Target, RNA-binding protein KhpA: MSDGKIVESVVTYITKQIVDDADTVEVEVASDGPDAVVAEVRTAKSDMGRVIGRRGRVARAIRSVARAAGDEEGLSVQVEFLD

Starting antibody Fv, numbered sequentially along each chain: VH: QVQLQESGPGLVAPSQSLSITCTVSGFRLRRYGVNWVRQPPGKGLEWLGMISSKGETNYNSALKSRLSISKDNSKSQVFLKMNSLHTDDTARYYCARGSELKLRYWGQGTTVTVSS VL: DIVLTQSPASLSASVGETVTITCRASGNIDDALAWYQQKQGKSPQLLVYYADNLEDGVPSRFSGSGSGTQYSLKINSLQPDDFGSYYCQHFSDLSTFGGGTKLEIK

Computed backbone of the complex, before any changes:
């Protein structure tokens, strides 16, 4: 039974590369049912636009990588950006 | 499944205080902020304020002196208090969950009538 | 404080037409703008966020655009179910809603 550590590590790394204020980035992985997790990502308020991106392109890329990391752990993954 | 439900007094006299409770389920208040929005009959939406996941509050500038938002994370409840009510405060009051610069989940709203 | 001015205040259109609703901000809001639909007697429903991101489950005939101080919601191929009111909302340090647009289907 995986605890989502790969998902947490990957999402944390990528988010820190995208934002201006890497030190405020916090990622928590919570259960979303059997073999499913939500990566809950907190950033500085001023960085929210960077993690979403125009037409959702940045968020979509983060979600794609998170899902790939989840595949390594047998987890389905959703990502939520907290304000 | 995410749900929010407002519970308020229905009818309140002018000059008194309004208290509304938003009870949430399907998410934790430690992780998500909640916004309050009202709508007078036949009129548009008016943002009242919000409380963040970390407990920070922001208020509509025009109403700030009369508003207070608080929460109890362990009870999954958010509280709206408004003092010195006037008949113009008659409205349907909503709570809504915020994230990603959007309000995706809304309660059904509760109607408050301010009348003698 | 930032003020959002929606136009038009009301609009009538036929099924199949394309309509555009605009939202002008009194200052730059850096794309932090959402659009909502509200049917009579119901809670608002999110359509678009961060100017041009379509919310999951919203039909692709809805789209958002704009930047800076000017934003638009476009509805292609209008359907009877699109009748209702539309609101924009910005997210800066504080938030406000636009005055609303009532869309009536002929």
């Amino acid at each position: 039974m995986s605890d989502g550590k790969i998902v947490e590590s990957v999402v944390t790394y990528i988010t820190k590369q995208i934002v201006d204020d890497a030190d405020t980035v916090e990622v928590e992985v919570a259960s979303d049912g059997p073999d499913a997790v939500v990566a809950e990502v907190r950033t500085a308020k001023s960085d929210m636009g960077r993690v979403i991106g125009r037409r959702g392109r940045v968020a979509r890329a983060i979600r794609s990588v998170a899902r790939a990391a989840g595949d390594e752990e047998g987890l389905s993954v959703q990502v939520e950006f907290l304000d | 499944q995410v749900q929010l439900q407002e519970s308020g007094p229905g009818l309140v006299a002018p000059s008194q205080s309004l208290s509304i409770t938003c009870t949430v389920s399907g998410f934790r208040l430690r992780r998500y902020g909640v916004n309050w929005v009202r709508q007078p009959p036949g009129k548009g939406l008016e943002w009242l304020g919000m409380i963040s996941s970390k407990g920070e509050t922001n208020y509509n500038s025009a109403l700030k002196s009369r508003l207070s938002i608080s929460k109890d994370n362990s009870k999954s409840q958010v509280f709206l208090k408004m003092n010195s009510l006037h008949t113009d405060d008659t409205a349907r009051y909503y709570c809504a969950r915020g994230s990603e610069l959007k309000l995706r989940y809304w309660g059904q709203g509760t109607t408050v009538t301010v009348s003698s | 404080d930032i003020v959002l001015t929606q136009s038009p205040a009301s609009l009538s259109a036929s099924v199949g037409e394309t309509v555009t609703i605009t939202c002008r901000a009194s200052g730059n809001i850096d794309d932090a703008l959402a659009w909502y639909q509200q049917k009579q007697g119901k809670s608002p429903q999110l359509l678009v966020y961060y100017a041009d991101n379509l919310e999951d489950g919203v039909p692709s005939r809805f789209s958002g655009s704009g930047s800076g101080t000017q934003y638009s919601l476009k509805i292609n191929s209008l359907q009877p179910d699109d009748f209702g009111s539309y609101y924009c909302q910005h997210f800066s340090d504080l938030s406000t809603f636009g005055g609303g647009t009532k869309l009536e289907i002929k």

Nothing was measured in the laboratory; all structures and effects were computational predictions.

## Step 1

The starting design received heavy R30T/S99T/R104N. In CDR-H1, R30 had formed a salt bridge with target E28. In CDR-H3, S99 had hydrogen-bonded to target E80, and R104 had no stable contact.

Predicted binding was weaker, and the mutations were dropped. The heavy T30 backbone bonded to target R42, but T99 and N104 only grazed the target, and heavy E100 lost its backbone pairing with target F81. Lost polar contacts may explain the result, although no single mutation could be blamed.

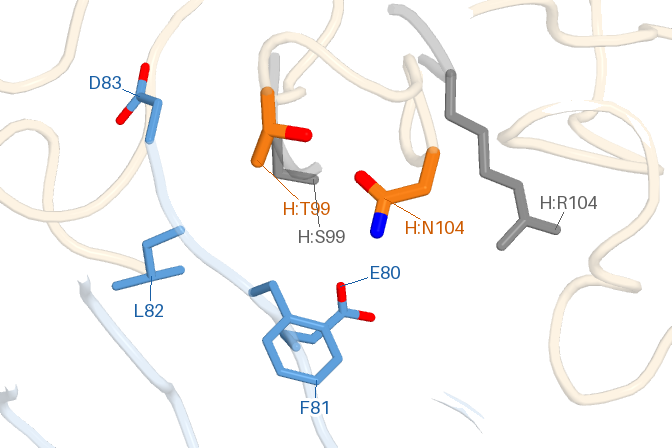
Heavy S99T/R104N near target E80, F81, L82 and D83, with old side chains in gray, new ones in orange and target residues in blue. These views use one predicted model apiece and draw its polar contacts as dashes; some don't hold up in repeat predictions, and the text doesn't count them.

## Step 2

Heavy R30T/G98I/R104N repeated the mutations at 30 and 104, this time also replacing a CDR-H3 glycine that had lightly touched target D83.

The modelled interface improved, and this design became the baseline. Heavy T30 again bonded to target R42 through its backbone, I98 only brushed target D83, and N104 made no stable contact. Heavy Y32 took over from S99 in hydrogen-bonding to target E80, while heavy E100 gained packing against target I52. Isoleucine may have stiffened the loop favorably, but it was not tested alone.

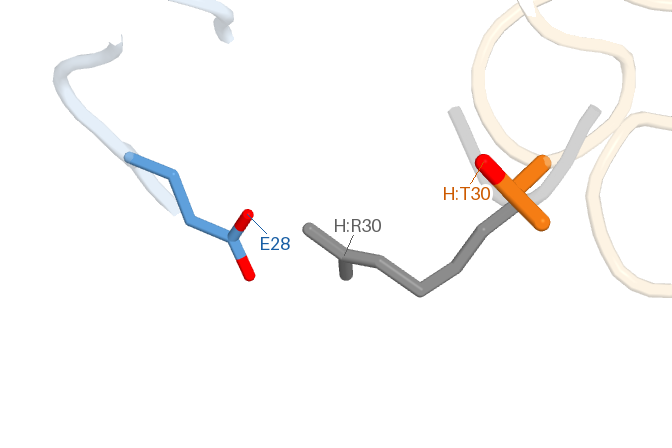
Heavy R30T beside target E28.

## Step 3

Heavy K54D/S99T was combined with light F91Q. Heavy K54 (CDR-H2) had rested against the like-charged target R42, while heavy S99 and light F91 (CDR-L3) had grazed target F81 and K45, respectively.

Predicted binding was stronger, and all three mutations entered the baseline. The pose shifted: heavy T99 hydrogen-bonded to target E80, heavy Y32 to target E40, and heavy R28 paired with target E28. Neither heavy D54 nor light Q91 held a contact. Relief of charge repulsion and the threonine's bond could both have contributed.

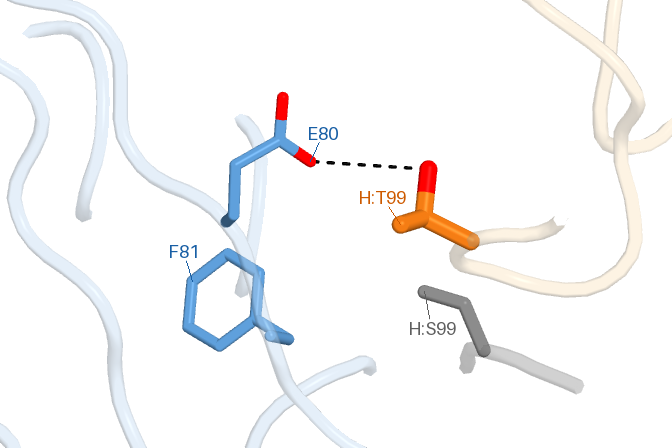
Heavy S99T with target E80 and F81.

## Step 4

Heavy T30Y was introduced with light D52Y/D56E. Light D52, in CDR-L2, had formed salt bridges with target R55 and R57. Heavy T30 and light D56 had only skimmed target R42 and R67, respectively.

The combination was predicted to be very harmful and was discarded. Light Y52 lay against target R55 without the salt bridges, and the other new residues added no firm contact. Heavy T99 also lost its bond to target E80. Removing a negative charge beside an arginine-rich stretch was a likely cost.

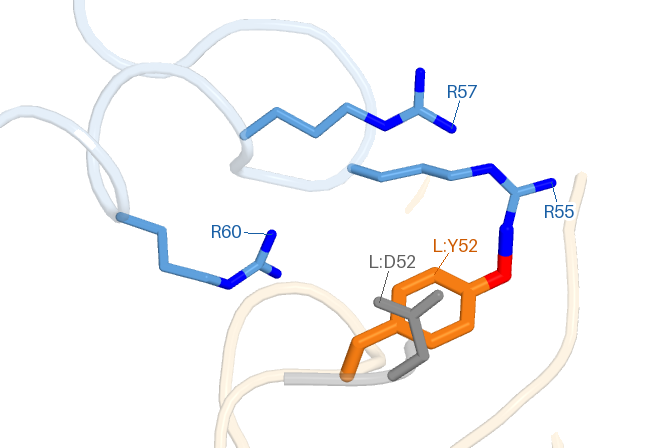
Light D52Y among target R55, R57 and R60.

## Step 5

Light D31E lengthened a CDR-L1 aspartate that had packed against target R55 and formed a salt bridge with it.

Predicted binding was reduced, so aspartate stayed. The glutamate still touched target R55, but its salt bridge moved to R54. Because charge was conserved, side-chain reach appeared to matter here.

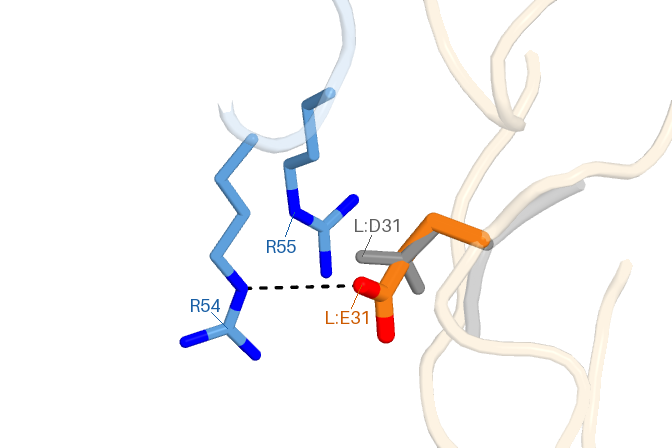
Light D31E beside target R54 and R55.

## Step 6

Heavy Y32P/E100Q was paired with light D52W. Heavy Y32 had hydrogen-bonded to target E40 and lain against E40, E80 and L82. Heavy E100 had contacted target I52 and F81 and paired with R63, while light D52 had bridged target R55 and R57.

The modelled interface deteriorated severely, and the baseline was kept. No reliable binding arrangement emerged, so new contacts could not be assigned. Proline may have distorted CDR-H1, while the other mutations removed charges complementary to target arginines.

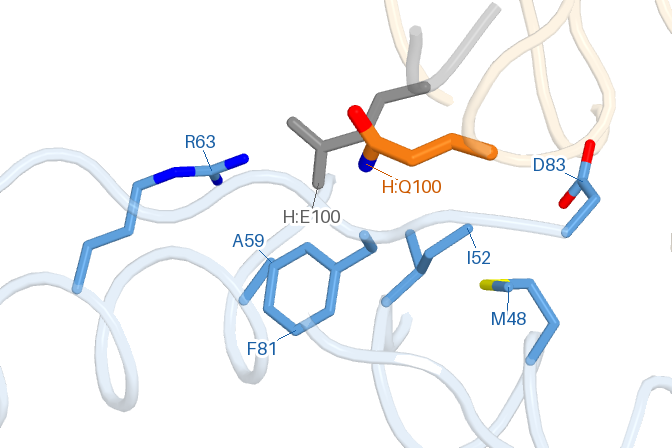
Heavy E100Q with target residues including I52, R63 and F81.

## Step 7

This step combined heavy E100F with light D52Q/N53D. Heavy E100 had paired with target R63, and light D52 with target R55 and R57. Light N53 had hydrogen-bonded to target R60 and the R55 backbone.

The set was predicted to weaken binding greatly and was not retained. Heavy F100 nestled against target M48, I52 and F81, and light D53 formed a salt bridge with target R60, but light Q52 made only glancing contact. The gains apparently could not replace the lost salt bridges.

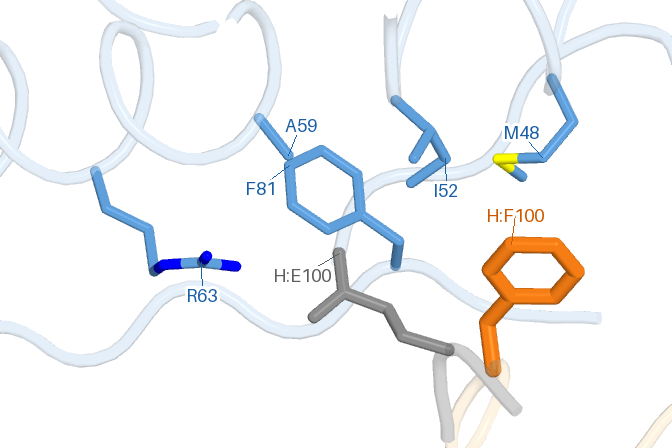
Heavy E100F amid target M48, I52, A59, R63 and F81.

## Step 8

Heavy R31L replaced a CDR-H1 arginine that had formed salt bridges with target E26, E28 and E40, touched L82 and sat near the like-charged R42.

Predicted binding was much weaker, and arginine was kept. Leucine preserved only the contact with target L82, and heavy R28 lost its bridge to target E40. Positive charge facing this acidic strand surface evidently outweighed any repulsion from target R42.

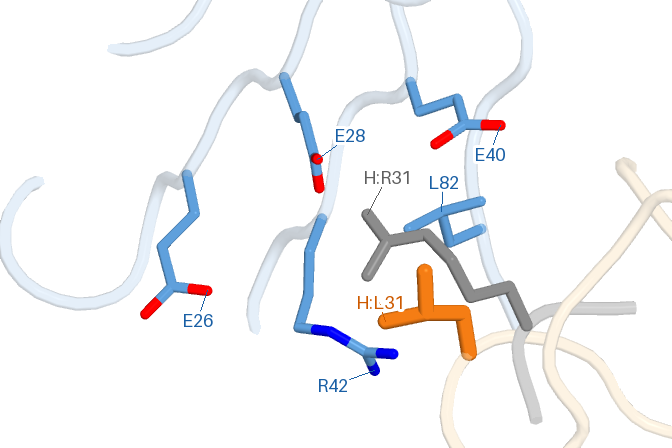
Heavy R31L facing target E26, E28, E40, R42 and L82.

## Step 9

Heavy T30R/T99S restored two starting residues, alongside light A32N in CDR-L1. Heavy T30 had brushed target R42, heavy T99 had bonded to target E80, and light A32 had no persistent contact.

The modelled interface deteriorated sharply, leaving the baseline in place. In a shifted pose, heavy S99 bonded to the target F81 backbone, heavy R30 formed no salt bridge, and light N32 remained unengaged. Heavy Y32 lost its hold on target E40, a plausible contributor that could not be traced to one mutation.

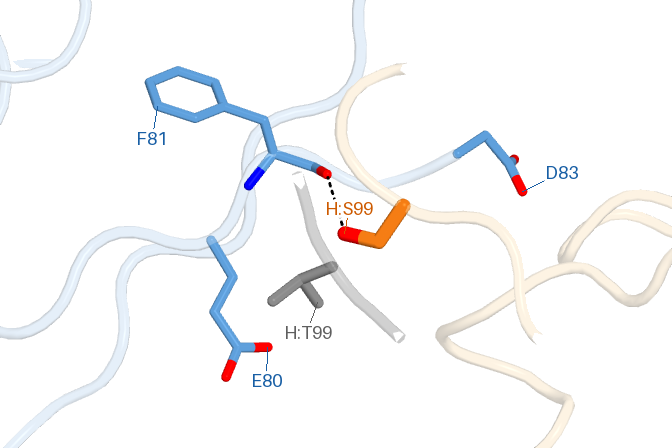
Heavy T99S near target E80, F81 and D83.

## Step 10

Heavy S52R placed arginine at a CDR-H2 position that had made no lasting target contact.

Predicted binding was essentially unchanged, and the mutation was not adopted. The arginine only just reached target D83, and heavy R31 gained packing against target E40. Without a salt bridge, the added charge probably contributed little.

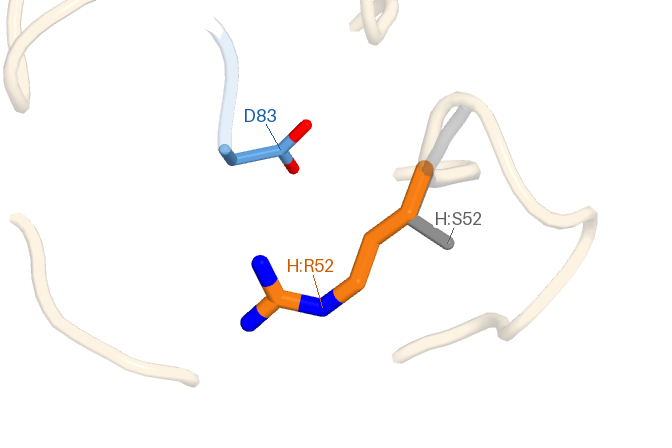
Heavy S52R near target D83.

## Step 11

Heavy R31V/T99S was tested with light D31E. Heavy R31 had engaged target E26, E28 and E40, heavy T99 had bonded to target E80, and light D31 had paired with target R55.

Together, the mutations were predicted to be strongly harmful, and none was kept. The pose moved, with heavy V31 resting against target E40 and L82, heavy S99 bonding to target E80, and light E31 pairing with target R54. Loss of the arginine's charge likely contributed, as in step 8, though the other mutations may have added to the cost.

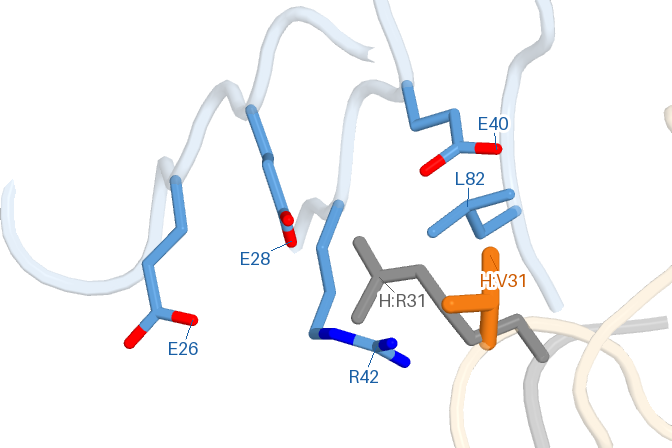
Heavy R31V with target E26, E28, E40, R42 and L82.

## Step 12

Heavy T99S was made alone, removing a methyl group from the residue hydrogen-bonded to target E80.

Predicted binding was greatly reduced, and threonine remained. Serine kept that bond and added another to the target F81 backbone, so the contacts did not explain the result. The branched threonine may have helped shape CDR-H3. Its presence in the unfavorable combination of step 1 suggested that the benefit depended on the surrounding sequence.

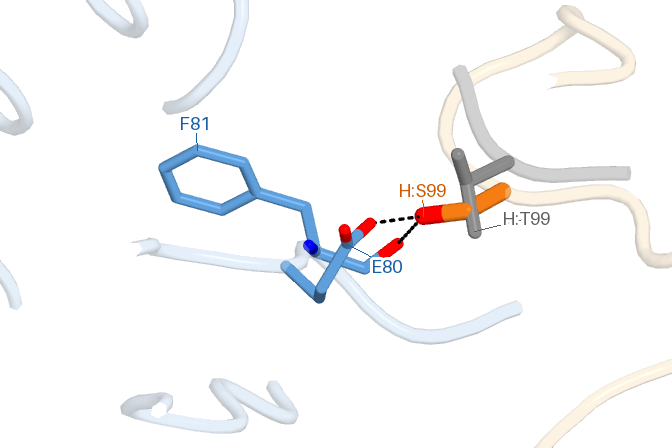
Heavy T99S beside target E80 and F81.

## Step 13

Heavy Y105S removed a CDR-H3 aromatic ring that had no stable contact with the target.

The mutation was predicted to weaken binding substantially and was rejected. Serine made no contact either, but heavy E100 lost its packing against target I52. The tyrosine may have supported the loop from within the antibody.

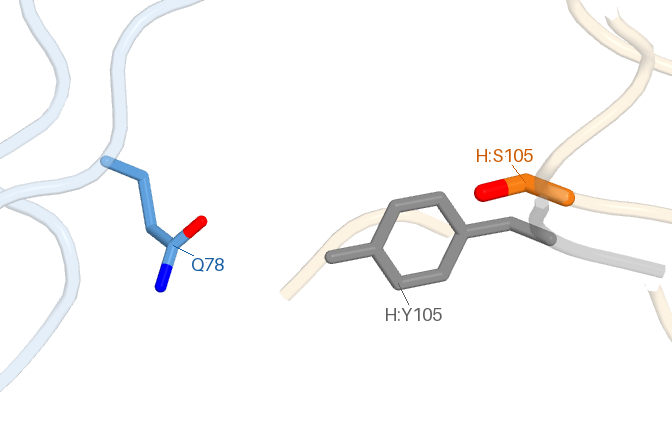
Heavy Y105S with target Q78.

## Step 14

Heavy R31Y was joined by light D31G/Y50V. Heavy R31 had paired with the target's glutamate cluster and light D31 with target R55, while light Y50, in CDR-L2, had covered target I52, R55 and G56.

Predicted binding was far weaker, and the baseline stood. The antibody could not be placed on the target with confidence. Removing complementary charges from both chains, along with an aromatic surface, was a plausible cause.

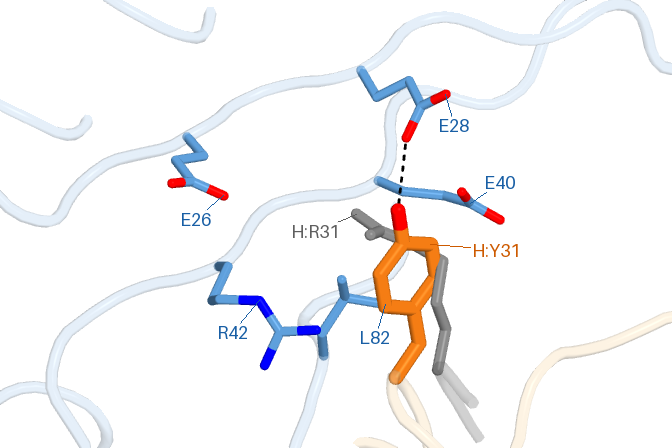
Heavy R31Y shown with target E26, E28, E40, R42 and L82.

## Step 15

Heavy Y32F removed the hydroxyl from a CDR-H1 tyrosine that had hydrogen-bonded to target E40 and packed against E40, E80 and L82.

The modelled interface deteriorated markedly, so tyrosine was retained. Phenylalanine still touched target E80 and L82 but lost E40. The pose also shifted, breaking the links from heavy T99 to target E80 and from light D31 to target R55. The hydroxyl probably helped to orient the antibody.

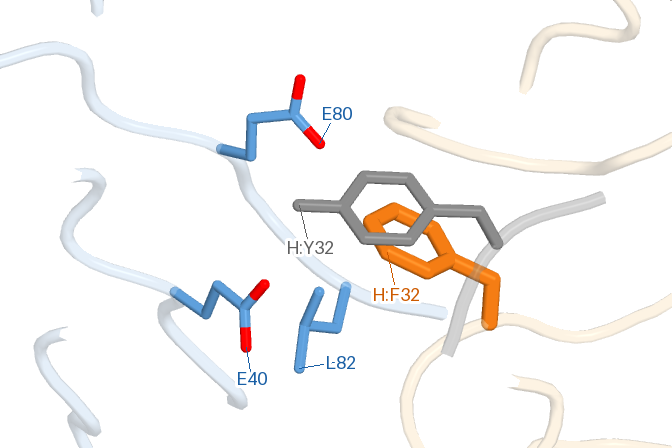
Heavy Y32F beside target E40, E80 and L82.

## Step 16

Heavy L101K replaced a CDR-H3 leucine that had no persistent target contact in the baseline.

The mutation was predicted to be helpful and was carried forward. Lysine made no stable contact either, leaving the gain without a direct explanation. A charged side chain may have suited the loop's surroundings better than a hydrophobic one.

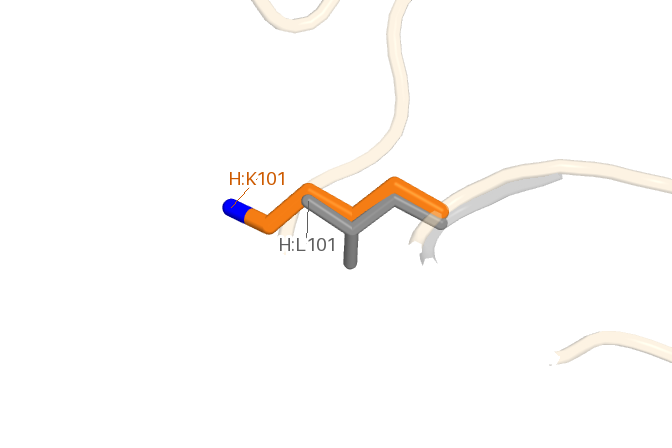
Heavy L101K, with no target residue near enough to be drawn.

## Resulting design

The best design carried heavy R30T/K54D/G98I/S99T/L101K/R104N and light F91Q. Its interface was modelled with confidence, and predicted binding was much stronger than at the start.

Final sequence: VH: QVQLQESGPGLVAPSQSLSITCTVSGFRLTRYGVNWVRQPPGKGLEWLGMISSDGETNYNSALKSRLSISKDNSKSQVFLKMNSLHTDDTARYYCARITEKKLNYWGQGTTVTVSS VL: DIVLTQSPASLSASVGETVTITCRASGNIDDALAWYQQKQGKSPQLLVYYADNLEDGVPSRFSGSGSGTQYSLKINSLQPDDFGSYYCQHQSDLSTFGGGTKLEIK

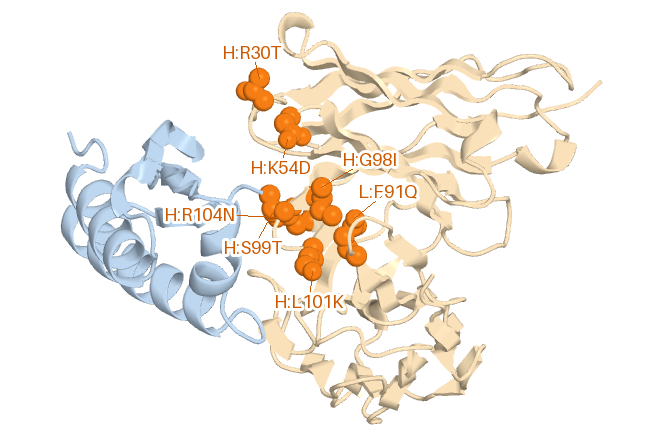
The final complex, with the target in pale blue, the antibody in pale orange and side chains that differ from the start as orange spheres.

The predictions favored a binder that matched two oppositely charged regions of KhpA. On the acidic strands, arginines at heavy 28 and 31 engaged the cluster of target E26, E28 and E40, and heavy R97 paired with target E80. Single mutations supported arginine over leucine at heavy 31, tyrosine over phenylalanine at heavy 32, and threonine over serine at heavy 99.

On the basic loop and helix, the models favored acidic partners: light D31 for target R55, light D52 for target R55 and R57, light D56 for target R67, and heavy E100 for target R63. Light Y50 supplied aromatic packing, and light N53 hydrogen bonds. Of these positions, only light 31 was tested alone, with aspartate preferred to glutamate.

The predictions argued against trading these charged residues for hydrophobic bulk, or assuming that conservative mutations were harmless. They also favored lysine over leucine at heavy 101 and tyrosine over serine at heavy 105, although neither position held a stable contact with the target.